A nanobody against a DUF4303 domain-containing protein

We started from this nanobody: QLQLVESGGGLVQAGGSMRLSCAASRNIIESIVGWHRQAPGKQRELVAKILGDSTYYADSVKGRFTISRDNTKNTVYLQMNSLKVEDTAVYYCAAKLGISLPGYWGQGTQVTVSS

Its target was a DUF4303 domain-containing protein: MFKDIQKLFDDYNLFARQIANVRLSNLSFLVYEFRDNYEMQVDIIFAEKSQFDNIQEAFSAILKKELFDGEEWDIHDEPNPSDEQWLTALENFWINNYYPPKNICIELVNQGEFLCRFQNELAYLNVTEPIVKELLTKLNHIETIQLIKGYTYDYIFGQSDSHYFVFEWGIYD

This is the structural model for those sequences.
């Protein structure tokens, strides 16, 4: 997992081609958004592993989904964005923010630490136990990497037995 | 709620300078903060963006505009020099923590460059 993701960040042309080749209409995602009145924000995106040939394709697909769903910086109002529009969105939200990789930390996250954090953050957001248990069924035998680590924002990518996923956390304090 | 308030717009002669300010009601140190503009009849476009020490500029403003931040005031600035008539637009400040997380926009400030 780690080496193949590092290759995307080391090679912009590879990354751009992976994004351009994704066809979102052929893919299914489970998107969960949790918010509270105190401005904490958690997004979790799952994609079943059977949809992908490899982890680079899966990460690129989740990222393209996030860019497509984003409203402020991208191509949201274009129903059929061109490959150039997708590459521009990638530049504006990933390359110019986090590339070269000095702004991306590729740090393994301990499974127990991630799962403890996952449950604690959802409990703080008043997510009910049946929903938390449902989400946990997708998180057996996980490997996770922290890609972006800040005081008020974290971006964690991972895989389980059945799914690839992104956990995104932010707070305005 | 995070609130963003733009100020500093107005009328300026071509070749002149102007500084825009975007004041935030919350800490935005780790936010992606951008200035966008929308000219009449045009789509909104990203002008400049700052995250930490990293900056980005659209080609049309490179060398003329400078984005900066004062972390003690939760304020981001856009210094606009050598202004051209085609820089005339409503300028919007926006802040976002992450890709899938919601962004916040100010109400905009008008910049008008006369020949």
């Amino acid at each position: 997992m780690f080496k193949d993701i590092q290759k995307l960040f080391d090679d912009y042309n590879l990354f751009a081609r992976q994004i351009a080749n994704v066809r979102l209409s052929n893919l299914s995602f489970l998107v969960y958004e949790f918010r509270d009145n105190y401005e904490m924000q958690v997004d979790i995106i799952f994609a079943e592993k059977s949809q992908f040939d490899n982890i680079q394709e899966a990460f690129s697909a989740i990222l393209k989904k996030e860019l497509f769903d984003g409203e402020e910086w991208d191509i949201h109002d274009e129903p059929n964005p061109s490959d150039e529009q997708w590459l521009t969105a990638l530049e504006n939200f990933w390359i110019n923010n986090y590339y070269p990789p000095k702004n991306i930390c590729i740090e393994l996250v301990n499974q127990g630490e991630f799962l403890c954090r996952f449950q604690n953050e959802l409990a703080y957001l008043n997510v009910t136990e049946p929903i938390v248990k449902e989400l946990l069924t997708k998180l057996n035998h996980i490997e996770t990497i922290q890609l972006i680590k800040g005081y008020t924002y974290d971006y964690i990518f991972g895989q389980s037995d059945s799914h690839y996923f992104v956990f995104e956390w932010g707070i305005y304090d | 709620q995070l609130q963003l308030v733009e100020s500093g717009g107005g009328l300026v002669q071509a070749g002149g300078s102007m500084r825009l300010s975007c004041a935030a009601s919350r800490n935005i140190i780790e936010s992606i903060v951008g200035w966008h503009r929308q000219a009449p009849g045009k789509q909104r476009e990203l002008v400049a963006k700052i995250l930490g020490d990293s900056t980005y500029y659209a080609d049309s403003v490179k060398g003329r505009f400078t984005i900066s931040r004062d972390n003690t005031k939760n304020t981001v600035y856009l210094q606009m020099n050598s202004l051209k008539v085609e820089d005339t637009a409503v300028y919007y400040c926006a802040a976002k923590l992450g890709i899938s997380l919601p962004g916040y926009w100010g109400q905009g400030t008008q910049v008008t460059v006369s020949s």

All structures and outcomes here were predicted rather than measured, and real binding may differ. Residues are numbered sequentially along each chain.

The binder's CDR3 lay across the target's strands, with L97 against target G170, I171 and Y172, and L101 against target Q41, D43, Y153 and E168. Between them, I99 reached the target's helices and S100 hydrogen-bonded to target D43 and E168. In CDR1, R26 paired with target E39 and E30 held the target loop around Y151, while CDR2 met target N92, N97 and Y98. This was our first baseline.

1. P102Q, in CDR3, was superior by the score and became the baseline. Proline had rested against target R35 and Q41. Glutamine hydrogen-bonded to R35 and, through its backbone, to Q41. Proline has no backbone NH and restricts a loop's shape, so replacing it may have allowed that backbone bond.

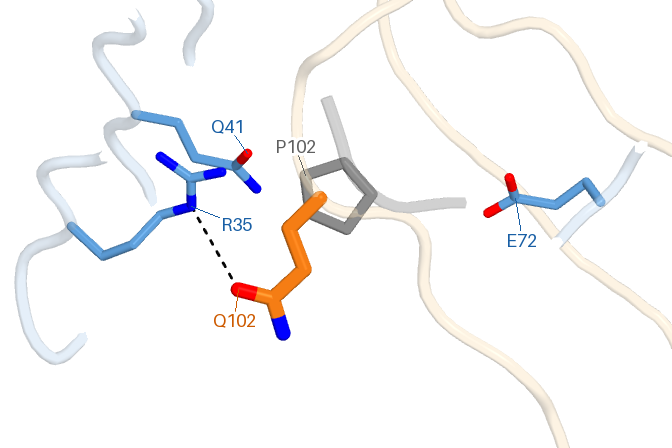
P102Q beside target R35, Q41 and E72, with the old side chain gray, the new one orange and target residues blue. Here and below, any dashes link polar atoms that lie close in one sampled model; the text follows the consensus of the predictions, so the two can differ.

2. I99Y, also in CDR3, scored as far inferior. Isoleucine had fitted against target E66, L67 and W94, its backbone bonded to target E168. With tyrosine, the binder could not be placed reliably, perhaps because the ring was too large for that space.

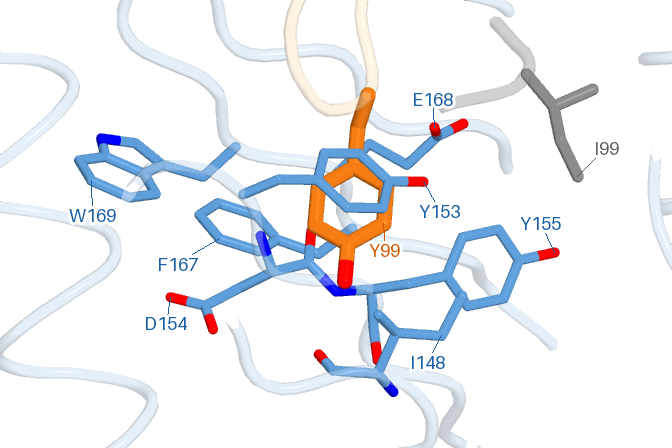
I99Y laid onto the earlier pose, near target Y153, Y155 and E168.

3. L51F, in CDR2, left the score essentially unchanged, and the baseline kept leucine. Both side chains lay against target N97 and Y98, so the larger ring found no new partner.

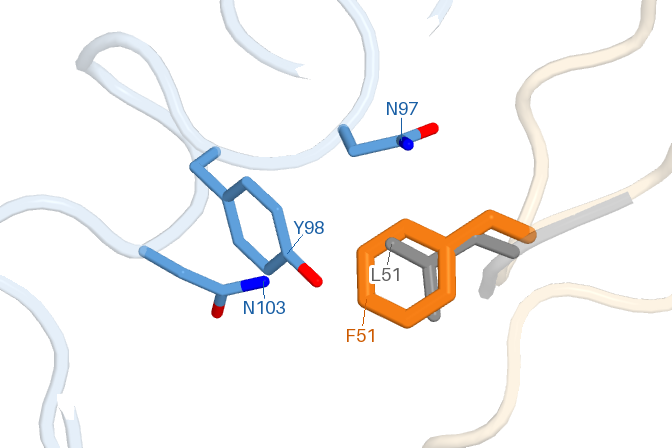
L51F with target N97, Y98 and N103.

4. Q102R scored level with the baseline and was set aside. Arginine kept the backbone bond to target Q41 and formed a salt bridge with target E71, but brought positive charge close to target R35. The attraction and repulsion may have cancelled.

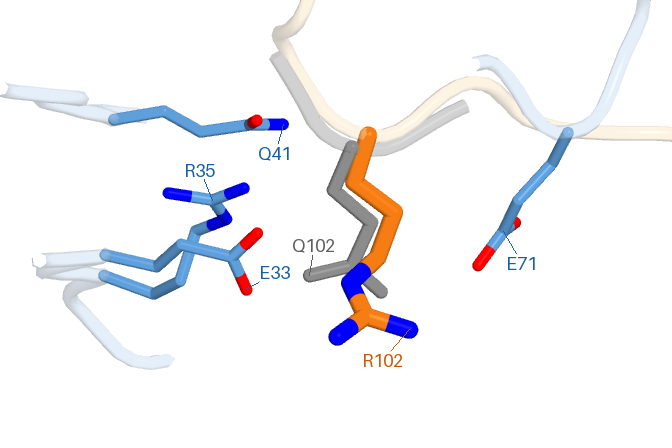
Q102R among target E33, R35, Q41 and E71.

5. I32T/L51F gave a superior score, and both mutations were carried forward. In CDR1, threonine turned isoleucine's simple contact with target N97 into a hydrogen bond, while F51 stayed against target N97 and Y98. Since L51F alone had been neutral, the gain probably came from I32T, by itself or in concert with the ring.

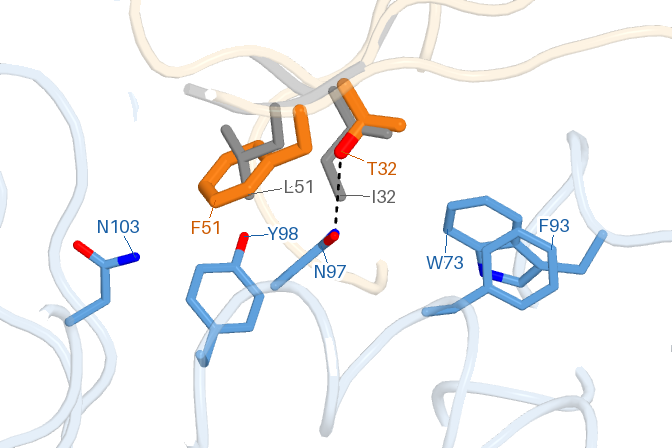
I32T/L51F with target W73, F93, N97 and Y98.

6. With L101R, the design was far inferior by the score. Arginine left leucine's site on the strands and formed salt bridges with target E33 and D69. Binder I99 and S100 lost their backbone bonds to target E168, and binder K96 its salt bridge to target E72. The long, charged side chain apparently dislodged the loop.

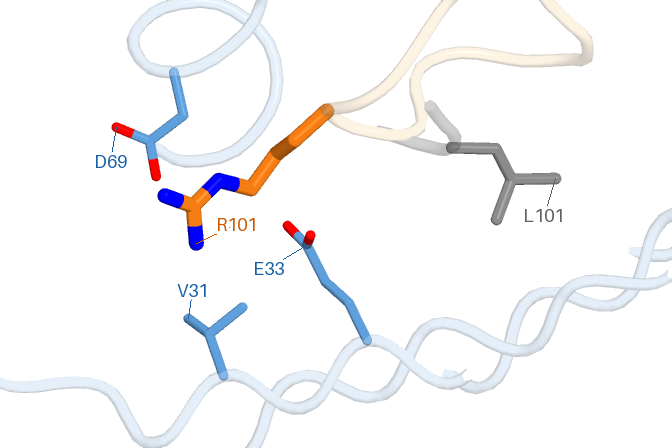
L101R near target V31, E33 and D69, with the old binder laid onto the new pose.

7. T32S made no real difference to the score, so threonine stayed. Serine only grazed target W73 and N97, without the hydrogen bond. That suggested the bond mattered less than having something smaller or more polar than isoleucine here.

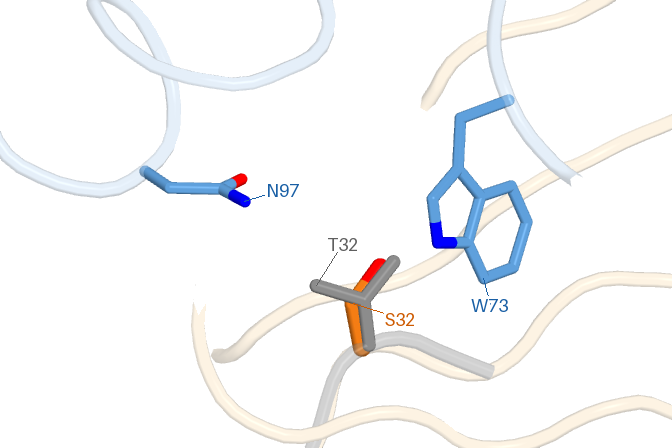
T32S beside target W73 and N97.

8. L101N produced a far inferior score. Asparagine still touched target Q41 and hydrogen-bonded to target R35 and D43, but gave up leucine's packing against target Y153 and E168. Binder T32 and K49 also lost their bonds to target N97 and N92, respectively. New polar contacts seemed a poor exchange for a nonpolar fit.

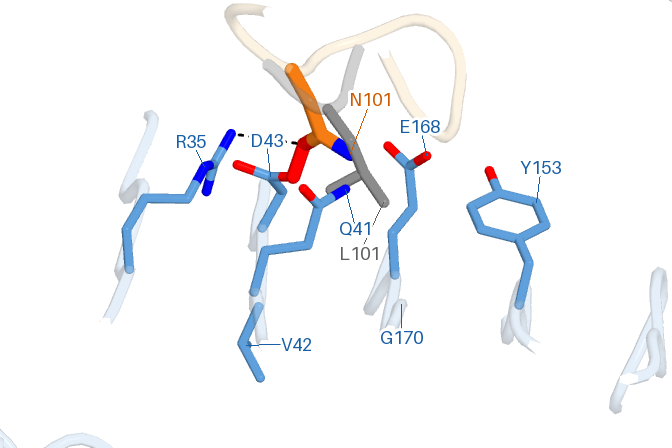
L101N among target R35, Q41, D43, Y153 and E168.

9. S54T/Q102D was comparable to the baseline by the score and was not kept. In CDR2, threonine retained serine's bond to the backbone of target N96 and added some packing there. Aspartate paired with target R35 but sat near the negative target E33. Glutamine, arginine and aspartate all made the backbone bond to target Q41, which probably counted for more than charge.

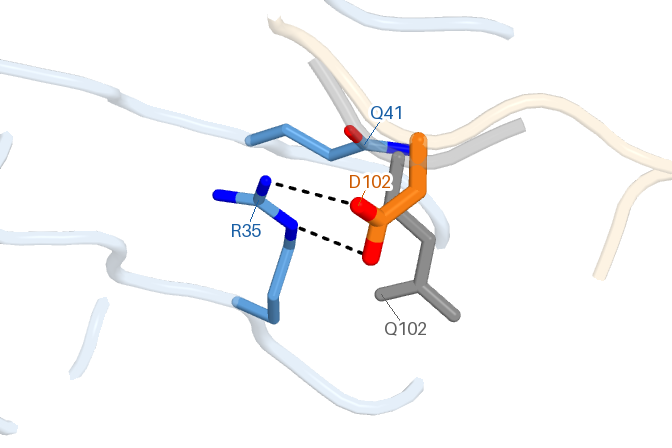
Q102D with target R35 and Q41.

10. F51K/G103A was far inferior by the score. F51 had leaned on target N97 and Y98, while G103, in CDR3, had only brushed target E72. The variant had no dependable pose. Replacing a ring with a charge could have hurt, as could stiffening the loop, but the two effects could not be separated.

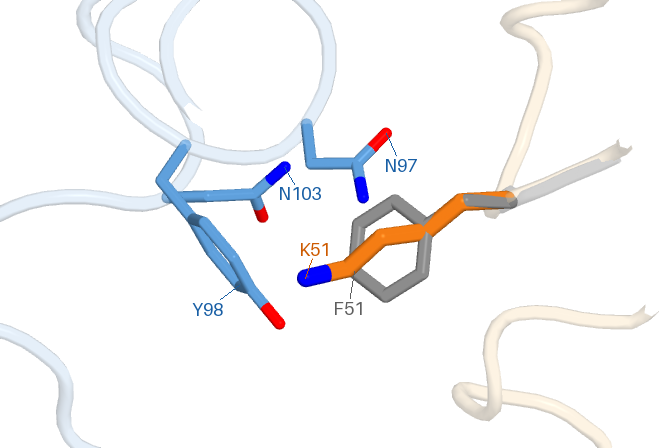
F51K laid onto the earlier pose, beside target N97, Y98 and N103.

11. For R26Q, in CDR1, the score was far inferior. Arginine had formed a salt bridge with target E39 and lain along target Y172 and D173, whereas glutamine managed only a hydrogen bond to E39. Binder T32 also lost its bond to target N97, and binder K96 its contact with target W73. Arginine's reach and charge plausibly both suited this acidic patch.

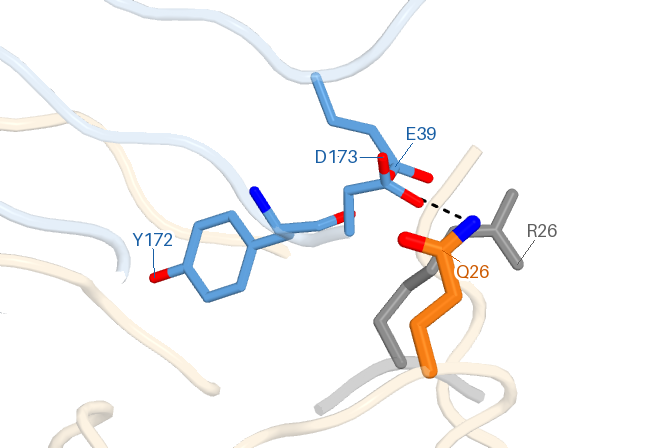
R26Q with target E39, Y172 and D173.

12. S31L, also in CDR1, proved superior by the score and joined the baseline. Serine had scarcely reached target Y172, but leucine settled against it, a natural pairing of a nonpolar side chain with an aromatic ring. Binder R26 gained a bond to the backbone of target I171, and the backbone of binder Q102 one to target Y172, suggesting a closer fit around the target's C-terminus.

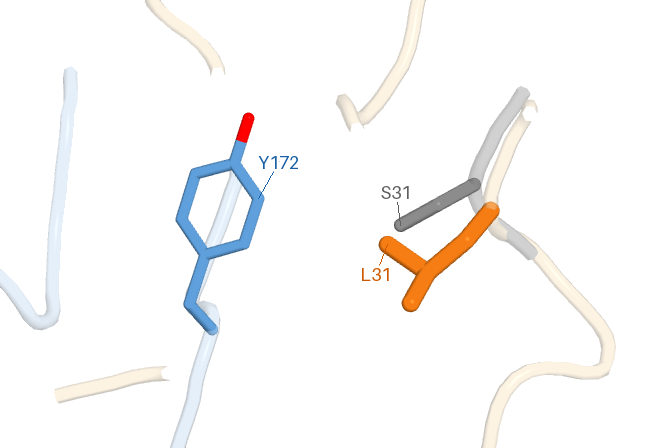
S31L beside target Y172.

13. E30R/I99T scored as far inferior, and no trustworthy pose emerged. E30 had hydrogen-bonded to target Y151 and T152, while I99 had nestled against target E66, W94 and Y155. The charge reversal, the loss of nonpolar surface, or both could have been responsible.

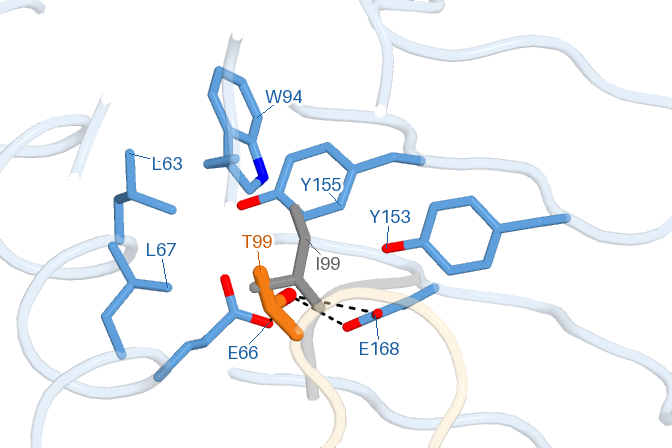
I99T among target E66, W94, Y155 and E168.

14. K49I/L97Y came out far inferior by the score. In the baseline, K49 of CDR2 touched target F93, and L97 fitted among target Y153, G170, I171 and Y172. Tyrosine may have crowded that site, but with two mutations and an uncertain pose, the cause remained open.

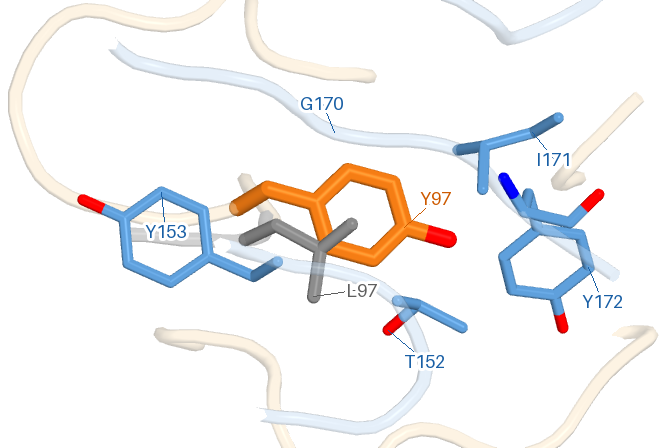
L97Y with target Y153, G170, I171 and Y172.

15. L101F was inferior by the score, so leucine remained. The ring kept leucine's partners and added target V42, W169 and G170. Elsewhere, binder R26 regained its salt bridge to target E39, and binder N27 made a backbone bond with target D173. However, R26 lost its bond to target I171, and binder Q102 its backbone bonds to target Q41 and Y172. The extra bulk apparently shifted its neighbours.

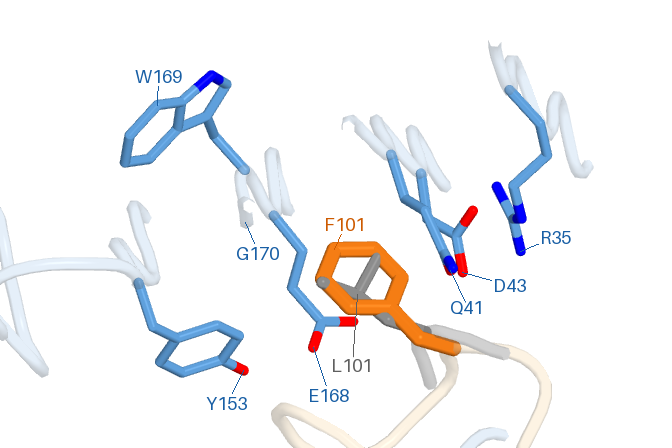
L101F among target Q41, D43, Y153, W169 and G170.

The best design carried S31L/I32T/L51F/P102Q. It was far superior to the start by the score, and its interface was predicted with confidence.

Its sequence was: QLQLVESGGGLVQAGGSMRLSCAASRNIIELTVGWHRQAPGKQRELVAKIFGDSTYYADSVKGRFTISRDNTKNTVYLQMNSLKVEDTAVYYCAAKLGISLQGYWGQGTQVTVSS

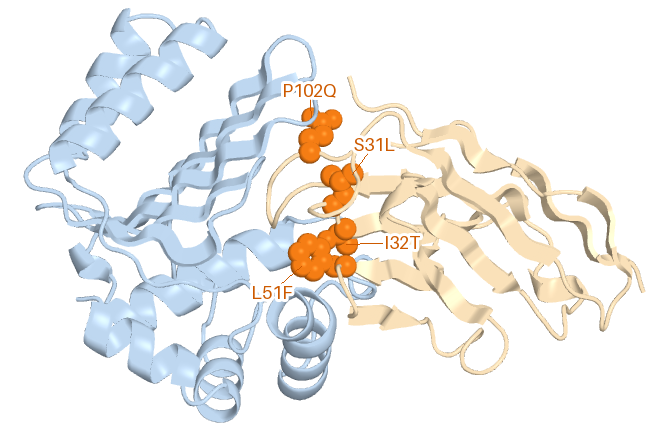
The final complex, with the target pale blue, the binder pale orange and the side chains that differ from the start as orange spheres.

So what did this target want from a binder? The predictions favored a CDR3 with aliphatic side chains at L97, I99 and L101, held by hydrogen bonds from S100 and the loop's backbone. The evidence was clearest at binder position 101, where leucine outdid charged, polar and aromatic replacements. Position 102 accepted varied side chains in place of proline, each with a backbone bond to target Q41.

Around that core, they favored a long, positive R26, a nonpolar residue at 31 against target Y172, and a small polar one at 32. Leucine or phenylalanine served at 51, and E30 kept its hold on the target loop, though it was never tested alone. They argued against aromatic bulk at 99 or 101, and against trading a snug fit for new contacts that disturb the backbone bonds nearby.